The target is a DUF3263 domain-containing protein from an unclassified Rhodococcus: MRNSTEDAMLLDFAAQWEPYGGPEASEIFLRFGIGRGEFRARVHRALIRTGAVDMDINVYRSLLRYATG

The starting binder is an antibody Fv: VH: EVQLVESGGGLVQPDGSLRLSCAVSGYSVSDIPLLNWIRQTPGKGLEWVASVYGGSTTYYNPSVKGRITISRDGSKNTFYLQMNSLRAEDTAVYYCAKPSPTSSGMALDVWGQGTLVTVSS VL: DIQLTQSPSSLSASVGDRVTITCRASKSLKLVSMSYLNWYQQKPGRAPKLLIYAASSLQSGVPSRFSGSGSGTDFTLTISSLQPEDFATYYCQQSVNPHWTFGQGTKVEIK

A model of the two together, with the target as the first chain:
Amino acid sequence: MRNSTEDAMLLDFAAQWEPYGGPEASEIFLRFGIGRGEFRARVHRALIRTGAVDMDINVYRSLLRYATG
Amino acid sequence: EVQLVESGGGLVQPDGSLRLSCAVSGYSVSDIPLLNWIRQTPGKGLEWVASVYGGSTTYYNPSVKGRITISRDGSKNTFYLQMNSLRAEDTAVYYCAKPSPTSSGMALDVWGQGTLVTVSS
Amino acid sequence: DIQLTQSPSSLSASVGDRVTITCRASKSLKLVSMSYLNWYQQKPGRAPKLLIYAASSLQSGVPSRFSGSGSGTDFTLTISSLQPEDFATYYCQQSVNPHWTFGQGTKVEIK
Repeated sequence: MRNSTEDAMLLDFAAQWEPYGGPEASEIFLRFGIGRGEFRARVHRALIRTGAVDMDINVYRSLLRYATG
Repeated sequence: EVQLVESGGGLVQPDGSLRLSCAVSGYSVSDIPLLNWIRQTPGKGLEWVASVYGGSTTYYNPSVKGRITISRDGSKNTFYLQMNSLRAEDTAVYYCAKPSPTSSGMALDVWGQGTLVTVSS
Repeated sequence: DIQLTQSPSSLSASVGDRVTITCRASKSLKLVSMSYLNWYQQKPGRAPKLLIYAASSLQSGVPSRFSGSGSGTDFTLTISSLQPEDFATYYCQQSVNPHWTFGQGTKVEIK
């Protein structure tokens, strides 16, 4: 698994908004050009590719909760 | 361009109440996902007070929880800070502020001019 | 709560000097790859003005003499050549979680 720049940007964006219930659909579209469902799916795939090796476990859990909830 | 203008500050007695307003222009208050109140004193500096996210999700600094309510009113393009049971330590300049949707990190890129609240000793 | 400590609390400098202000966080401000530390300038009687976001990103309209660096817990704001209009107080702020906190400020005075 490799951690790409795109994965890191996507995960950082998701992590920053997760405490507020996740980013709003308009913010997702402005930043990434996709819908909320596709964004959540991409977050999930990015977590699988990167794992928790260099990520704080609480951040990882928050992102997994967002991606699967 | 978005502008924020605070009003409603003034002198109030301890245990009194005051409502601050933040008038929004150049944008609909309903389309701003995160609206915030920050206060400043010479002794304590800048302190986050409250936020409202989306339609109605609210967050409060523990130092003011139970005494302060943040809300928005789309019909007046305004959001509010209702302050009750005021104490001397609530004396501050109160700013409303918002982050940019395109800035990473929730950085506050638009601020109002501030309104002074003085709680008499 | 995440505490932010700025150094120095105040400084005096001449026009043209390089000025460096540090901010230290009690916990890491890194989420995945970016650190959520912002810098503001405030002049007397005015609201704070955003200078730097996400540790090192320059806000639109801010002169290039301002730069931010650092990651995790240790951050620096640098003014490469101090100008008369840079007389102000500078604050760091973390936005890594909803309970935002600010540094105590650094007052920059012109000699």

The site is largely helical. VL CDR1 surrounds target Asp12, while VH Tyr53 and VH Met106 meet the aromatic pair Trp17 and Tyr20, and VH CDR3 extends toward Leu30. Numbering is sequential along each chain, and residues without a VH or VL label belong to the target. All structures and binding outcomes here are computed, and none has been tested experimentally.

## Design 1: VH 34, VL 31

With VH p.Leu34Val and VL p.Leu31Phe, predicted binding is much weaker than for the starting Fv, which remains the current lead. VH Leu34 originally rests against Tyr20, and VL Leu31 against Ala15 and Gln16. The variant cannot be placed reliably, so no new contacts explain the loss.

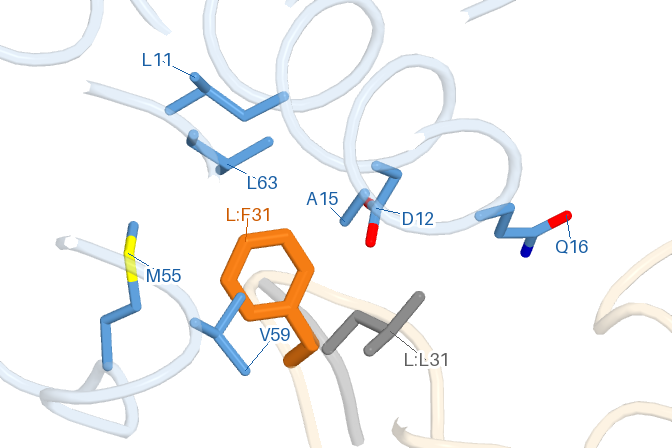
VL p.Leu31Phe near Ala15 and Gln16, with the old side chain gray, the new one orange and target residues blue. These views use one predicted model apiece and draw its polar contacts as dashes; the discussion ignores those that don't recur across predictions.

## Design 2: VH 104, VL 31

Pairing VH p.Ser104Asn with VL p.Leu31His weakens predicted binding. The asparagine gains a hydrogen bond to Arg31, but the histidine loses leucine's contact with Gln16, and VL Val32 trades Met55 for Ala8. The lost packing may outweigh the new bond.

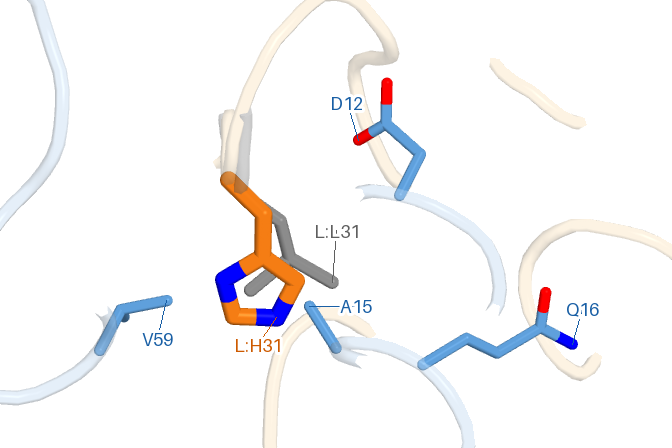
VL p.Leu31His beside Asp12, Ala15 and Gln16.

## Design 3: VH 53, VL 32

VH p.Tyr53Phe and VL p.Val32His make predicted binding much weaker, and no dependable pose emerges. Phenylalanine lacks the hydroxyl for bonding to the Gly22 backbone, while histidine puts a polar ring where valine met Leu11 and Met55. Either could be responsible.

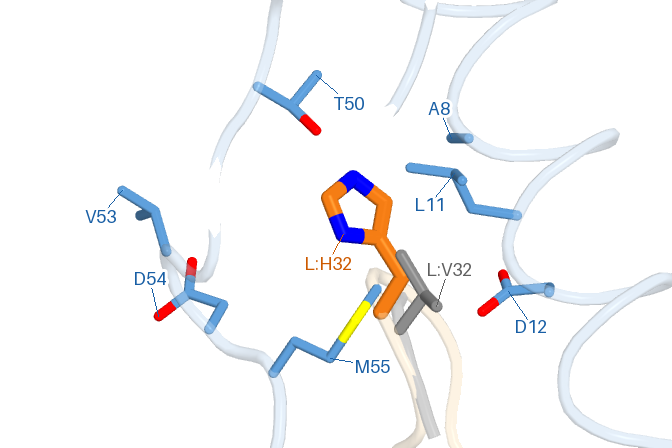
VL p.Val32His with Leu11, Asp12 and Met55.

## Design 4: VH 104, VL 33

After VH p.Ser104Val and VL p.Ser33Gly, predicted binding is weaker. Valine, like serine, only grazes Gln16 and Arg31. Glycine keeps the backbone hydrogen bond to Asp12 but gives up the side-chain one, the likelier cost.

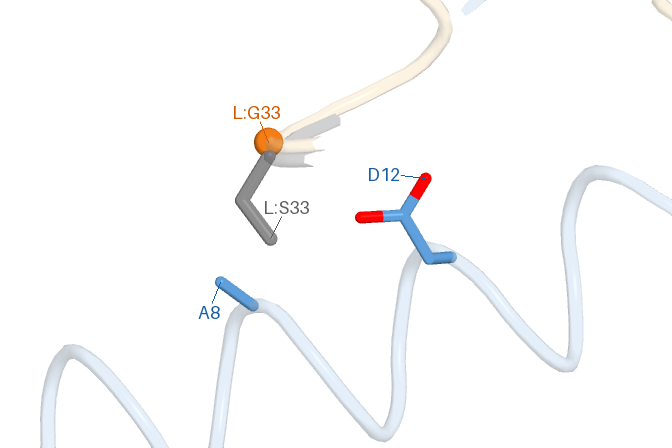
VL p.Ser33Gly beside Ala8 and Asp12.

## Design 5: VH 34, VL 31

Two phenylalanines, VH p.Leu34Phe and VL p.Leu31Phe, give much weaker predicted binding. Both keep the leucines' partners, and the VH ring adds Trp17. VL Val32 again exchanges Met55 for Ala8, but the contacts hardly explain so large a drop.

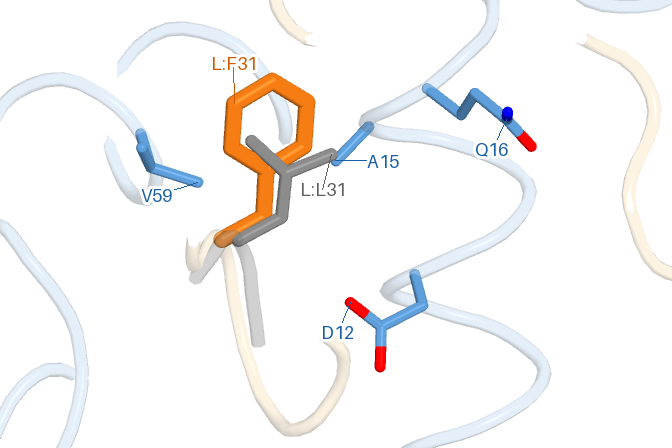
VL p.Leu31Phe with Ala15, Gln16 and Val59.

## Design 6: VH 53 and 105

Combining VH p.Tyr53Trp and VH p.Gly105Ser leaves predicted binding weaker. Tryptophan reaches Glu27 but loses Tyr20 and the bond to Gly22, and serine loses glycine's backbone bond to Gln16. New backbone bonds elsewhere apparently do not compensate.

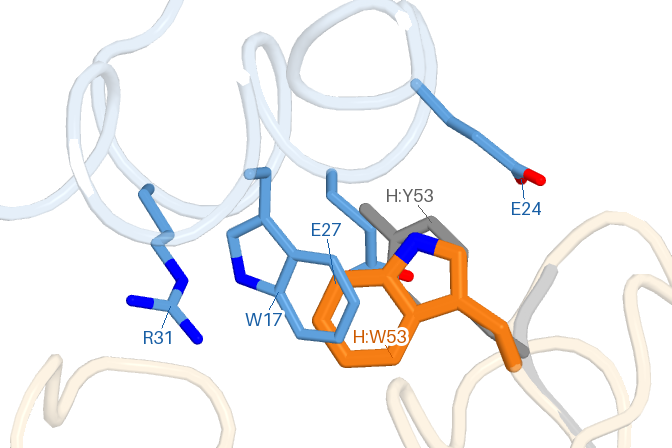
VH p.Tyr53Trp near Trp17, Glu24 and Glu27, with the old binder laid onto the new pose.

## Design 7: VH 104, VL 32

With VH p.Ser104Ala and VL p.Val32Leu, predicted binding is much weaker. There is no trustworthy pose to inspect. Since the serine made little contact, I suspect that the longer leucine fits poorly where valine sat against Leu11, Asp12 and Met55.

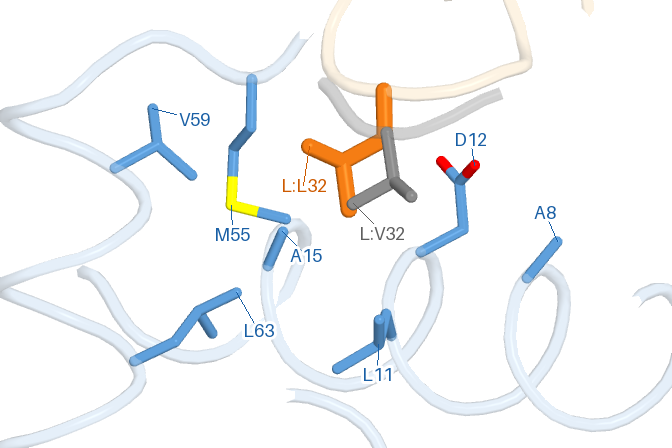
VL p.Val32Leu among Leu11, Asp12 and Met55.

## Design 8: VH 34 and 104

VH p.Leu34Glu plus VH p.Ser104Leu weakens predicted binding. The new leucine finds Met9, but the glutamate lies close to Glu27, where like charges probably repel. The pose shifts, and VH Tyr53 and VH Tyr59 lose their bonds to the Gly22 and Pro19 backbones.

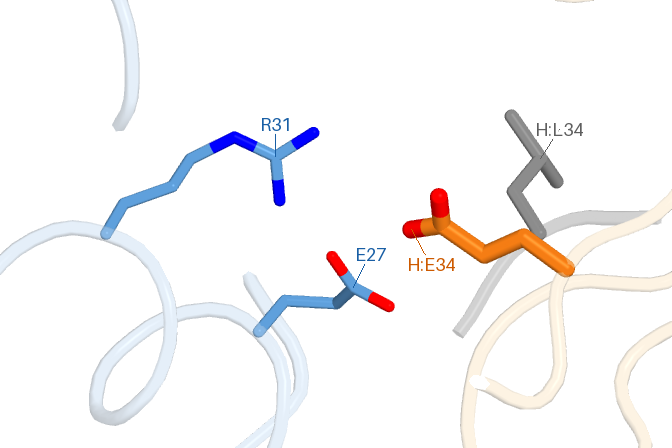
VH p.Leu34Glu near Glu27 and Arg31, with the old binder laid onto the new pose.

## Design 9: VH 34, VL 33

VH p.Leu34Val and VL p.Ser33Arg leave predicted binding essentially unchanged, and neither is kept. Valine contacts Trp17 instead of Tyr20. Arginine loses serine's side-chain bond to Asp12, perhaps making up for it by bonding to Thr5 and the Ser4 backbone. Valine's tolerance here casts suspicion on VL Phe31 in design 1.

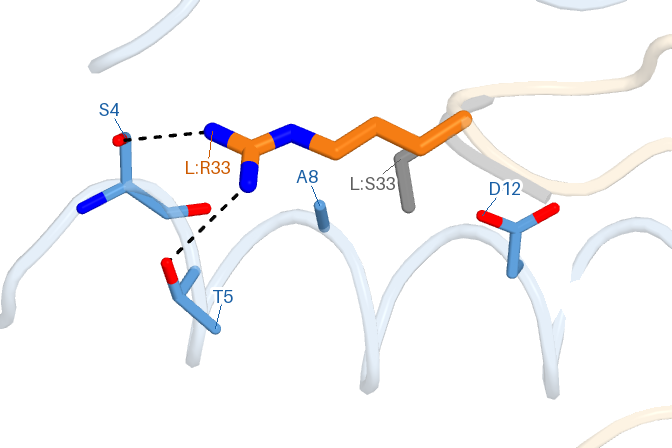
VL p.Ser33Arg with Ser4, Thr5, Ala8 and Asp12.

## Design 10: VH 34 and 53

For VH p.Leu34Gly with VH p.Tyr53Phe, predicted binding is weaker. Glycine gives up leucine's packing against Tyr20. Phenylalanine retains Trp17 and Tyr20 but loses Glu24 and the Gly22 bond, suggesting that the hydroxyl matters alongside the ring.

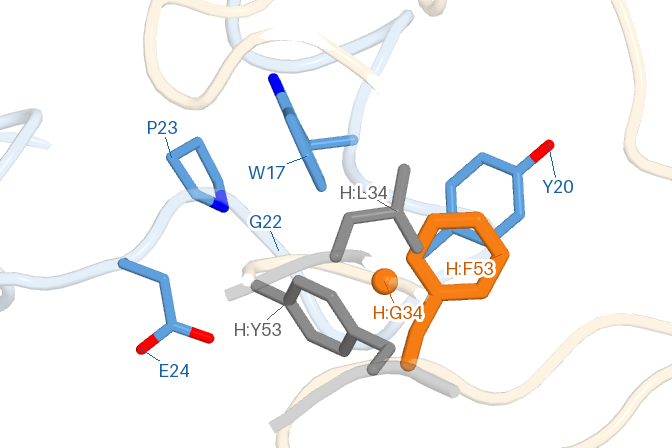
VH p.Tyr53Phe and VH p.Leu34Gly near Trp17, Tyr20, Gly22 and Glu24.

## Design 11: VL 32 and 33

The adjacent changes VL p.Val32Ile and VL p.Ser33Ala yield weaker predicted binding. Isoleucine keeps valine's contacts and adds Ala8, whereas alanine has no hydroxyl to offer Asp12. As in design 4, that missing bond is a plausible cause.

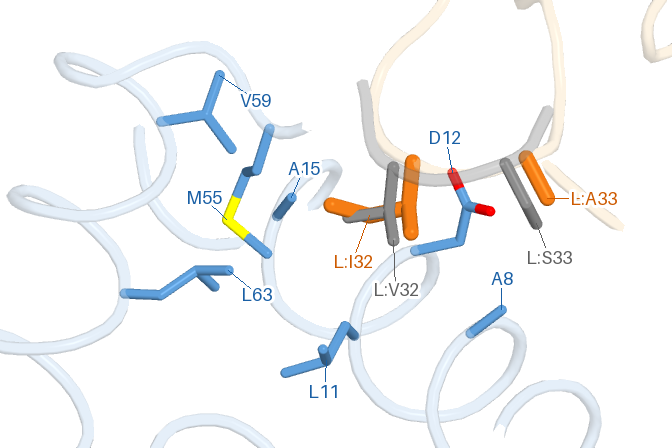
VL p.Val32Ile and VL p.Ser33Ala with Ala8, Leu11, Asp12 and Met55.

## Design 12: VH 104 and 106

With VH p.Ser104Ile and VH p.Met106Ile, predicted binding is stronger, and this becomes the current lead. VH Ile106 preserves methionine's packing against Gln16, Trp17 and Tyr20 and adds a backbone bond to Gln16, while VH Ile104 only brushes Arg31. VH Tyr53 also gains a bond to the Glu24 backbone. The branched side chains may steady the loop, though their effects cannot be separated.

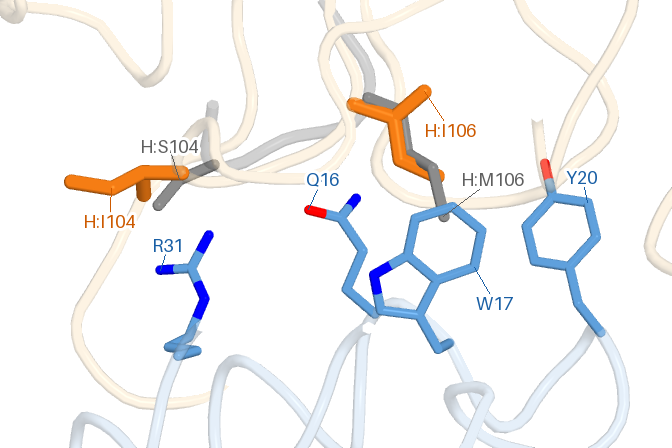
VH p.Met106Ile and VH p.Ser104Ile with Gln16, Trp17, Tyr20 and Arg31.

## Design 13: VH 57 and 101

Adding VH p.Thr57Asn and VH p.Pro101Arg strengthens predicted binding, and both carry forward. Proline was only skimming Glu27, whereas arginine lies against Leu30 and brings a positive charge that may suit this acidic neighborhood. The asparagine makes marginal contact with Tyr20, and VH Tyr59 loses its bond to Pro19.

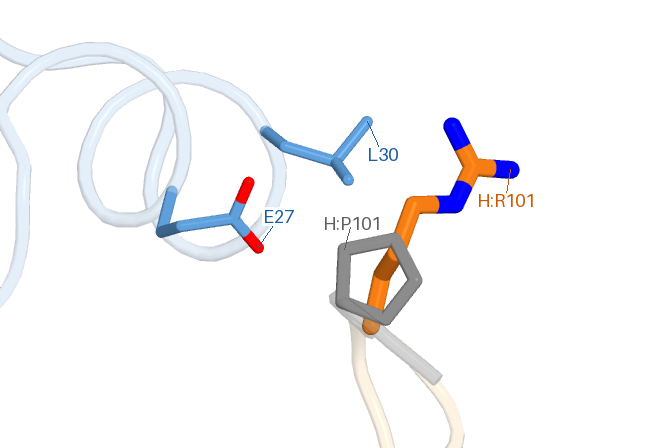
VH p.Pro101Arg beside Glu27 and Leu30.

## Design 14: VH 59, VL 33

VH p.Tyr59Val and VL p.Ser33Tyr give weaker predicted binding than the current lead. Valine still meets Tyr20, but the new tyrosine swaps serine's side-chain bond to Asp12 for packing against Ala8. VH Tyr53 also loses its Gly22 bond, so both chains may contribute.

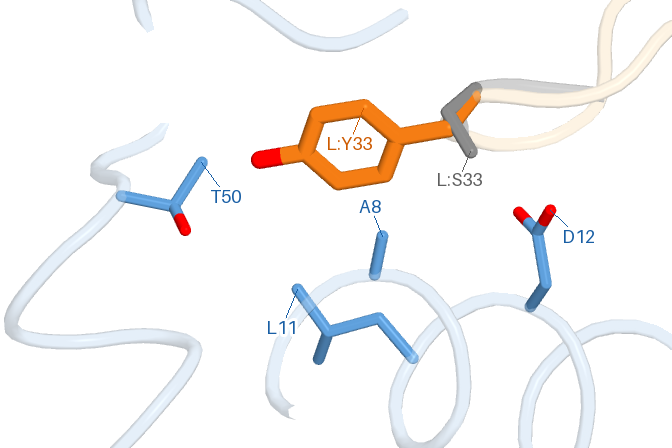
VL p.Ser33Tyr near Ala8, Leu11 and Asp12.

## Design 15: VH 106, VL 33

After VH p.Ile106Leu and VL p.Ser33Thr, predicted binding is about the same, so the current lead stands. Threonine preserves serine's bonds to Asp12, consistent with a useful role for a small hydroxyl side chain. Leucine keeps Gln16 and Trp17 packing but loses Tyr20 and the backbone bond to Gln16.

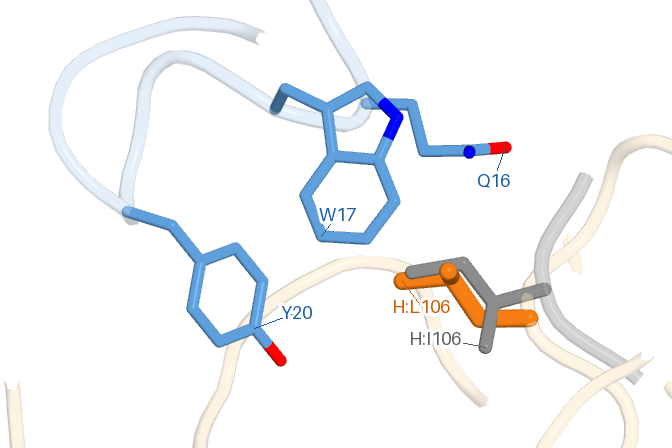
VH p.Ile106Leu with Gln16, Trp17 and Tyr20.

## Design 16: VH 102 and 104

Together, VH p.Thr102Gly and VH p.Ile104Gln make predicted binding stronger and enter the current lead. The backbone bond at VH 102 moves from Arg31 to Glu27, perhaps helped by glycine's flexibility. Glutamine meets Phe13 and hydrogen-bonds to Arg31, which isoleucine scarcely reached.

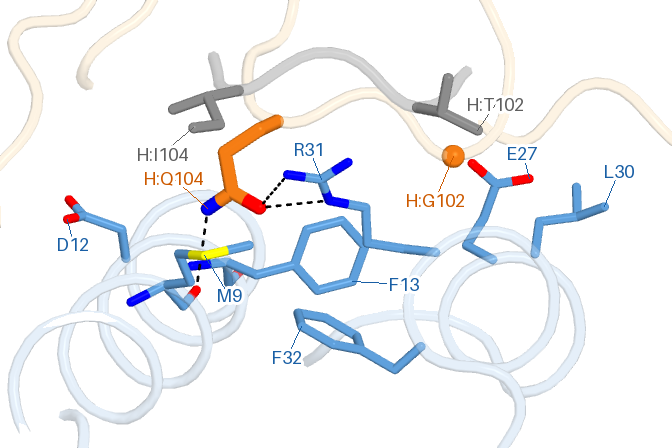
VH p.Ile104Gln and VH p.Thr102Gly near Phe13, Glu27 and Arg31.

## Design 17: VH 100 and 104

With VH p.Ser100Leu and VH p.Gln104Ile, predicted binding is stronger, and both are kept. Leucine, like serine, only grazes Glu27. Isoleucine gives up the hydrogen bond but now nestles against Met9, Phe13 and Arg31. It made little contact in design 12, so the intervening loop changes may have brought this largely hydrophobic patch within reach.

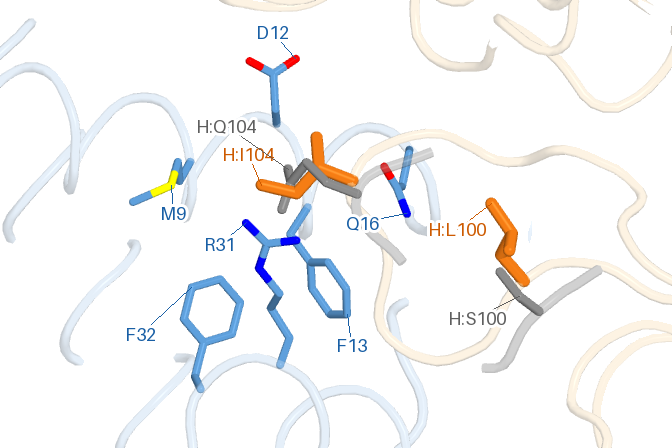
VH p.Gln104Ile and VH p.Ser100Leu with Met9, Phe13 and Arg31.

## Design 18: VH 105, VL 32

VH p.Gly105Tyr with VL p.Val32Ile makes predicted binding much weaker. Tyrosine loses glycine's backbone bond to Gln16, VH Ser103 loses its own, and VH Ile104 leaves Met9. The new isoleucine keeps valine's contacts, although VL Met34 loses its bond to Asp12. Bulk at VH 105 probably disturbs the loop.

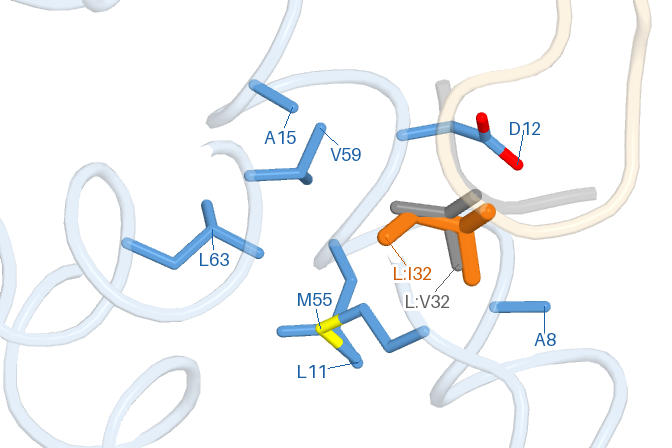
VL p.Val32Ile among Ala8, Leu11, Asp12 and Met55.

## The resulting Fv

Design 17 is the best overall, with much stronger predicted binding than the start and a confidently modelled interface. Its VL is unchanged, and its VH carries p.Thr57Asn, p.Ser100Leu, p.Pro101Arg, p.Thr102Gly, p.Ser104Ile and p.Met106Ile.

Its sequence is: VH: EVQLVESGGGLVQPDGSLRLSCAVSGYSVSDIPLLNWIRQTPGKGLEWVASVYGGSNTYYNPSVKGRITISRDGSKNTFYLQMNSLRAEDTAVYYCAKPLRGSIGIALDVWGQGTLVTVSS VL: DIQLTQSPSSLSASVGDRVTITCRASKSLKLVSMSYLNWYQQKPGRAPKLLIYAASSLQSGVPSRFSGSGSGTDFTLTISSLQPEDFATYYCQQSVNPHWTFGQGTKVEIK

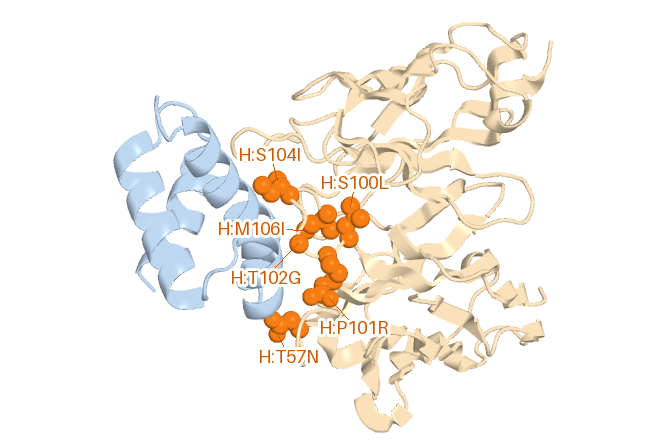
The final complex, with the target pale blue, the binder pale orange and side chains that differ from the start as orange spheres.

## What this target wants

Because the changes came in pairs, preferences at single positions are inferences. Around Asp12, the predictions favor hydrogen bonds from the VL 32–34 backbone, VL Tyr36 and a small hydroxyl side chain at VL 33, although arginine there seems tolerated when it finds other partners. Alongside, they favor the aliphatic VL Leu31 against Ala15 and Gln16, and compact VL Val32 against Leu11 and Met55.

At Trp17 and Tyr20, they favor VH Tyr53, which supplies both a ring and hydrogen bonds to the target backbone, supported by VH Tyr59 and aliphatic residues at VH 34 and 106. The predicted gains center on VH CDR3. In the final model, VH Arg101 forms a salt bridge with Glu27, VH Gly102 bonds to the same residue, VH Ile104 covers Met9 and Phe13, and the backbones of VH Ser103 and VH Gly105 hold Gln16.

The predictions argue against rings at VL 31, anything larger than valine at VL 32, and giving up the VL 33 side-chain bond without a replacement. In VH, they disfavor an acid at position 34 near Glu27, and replacing either VH Tyr53 or VH Gly105.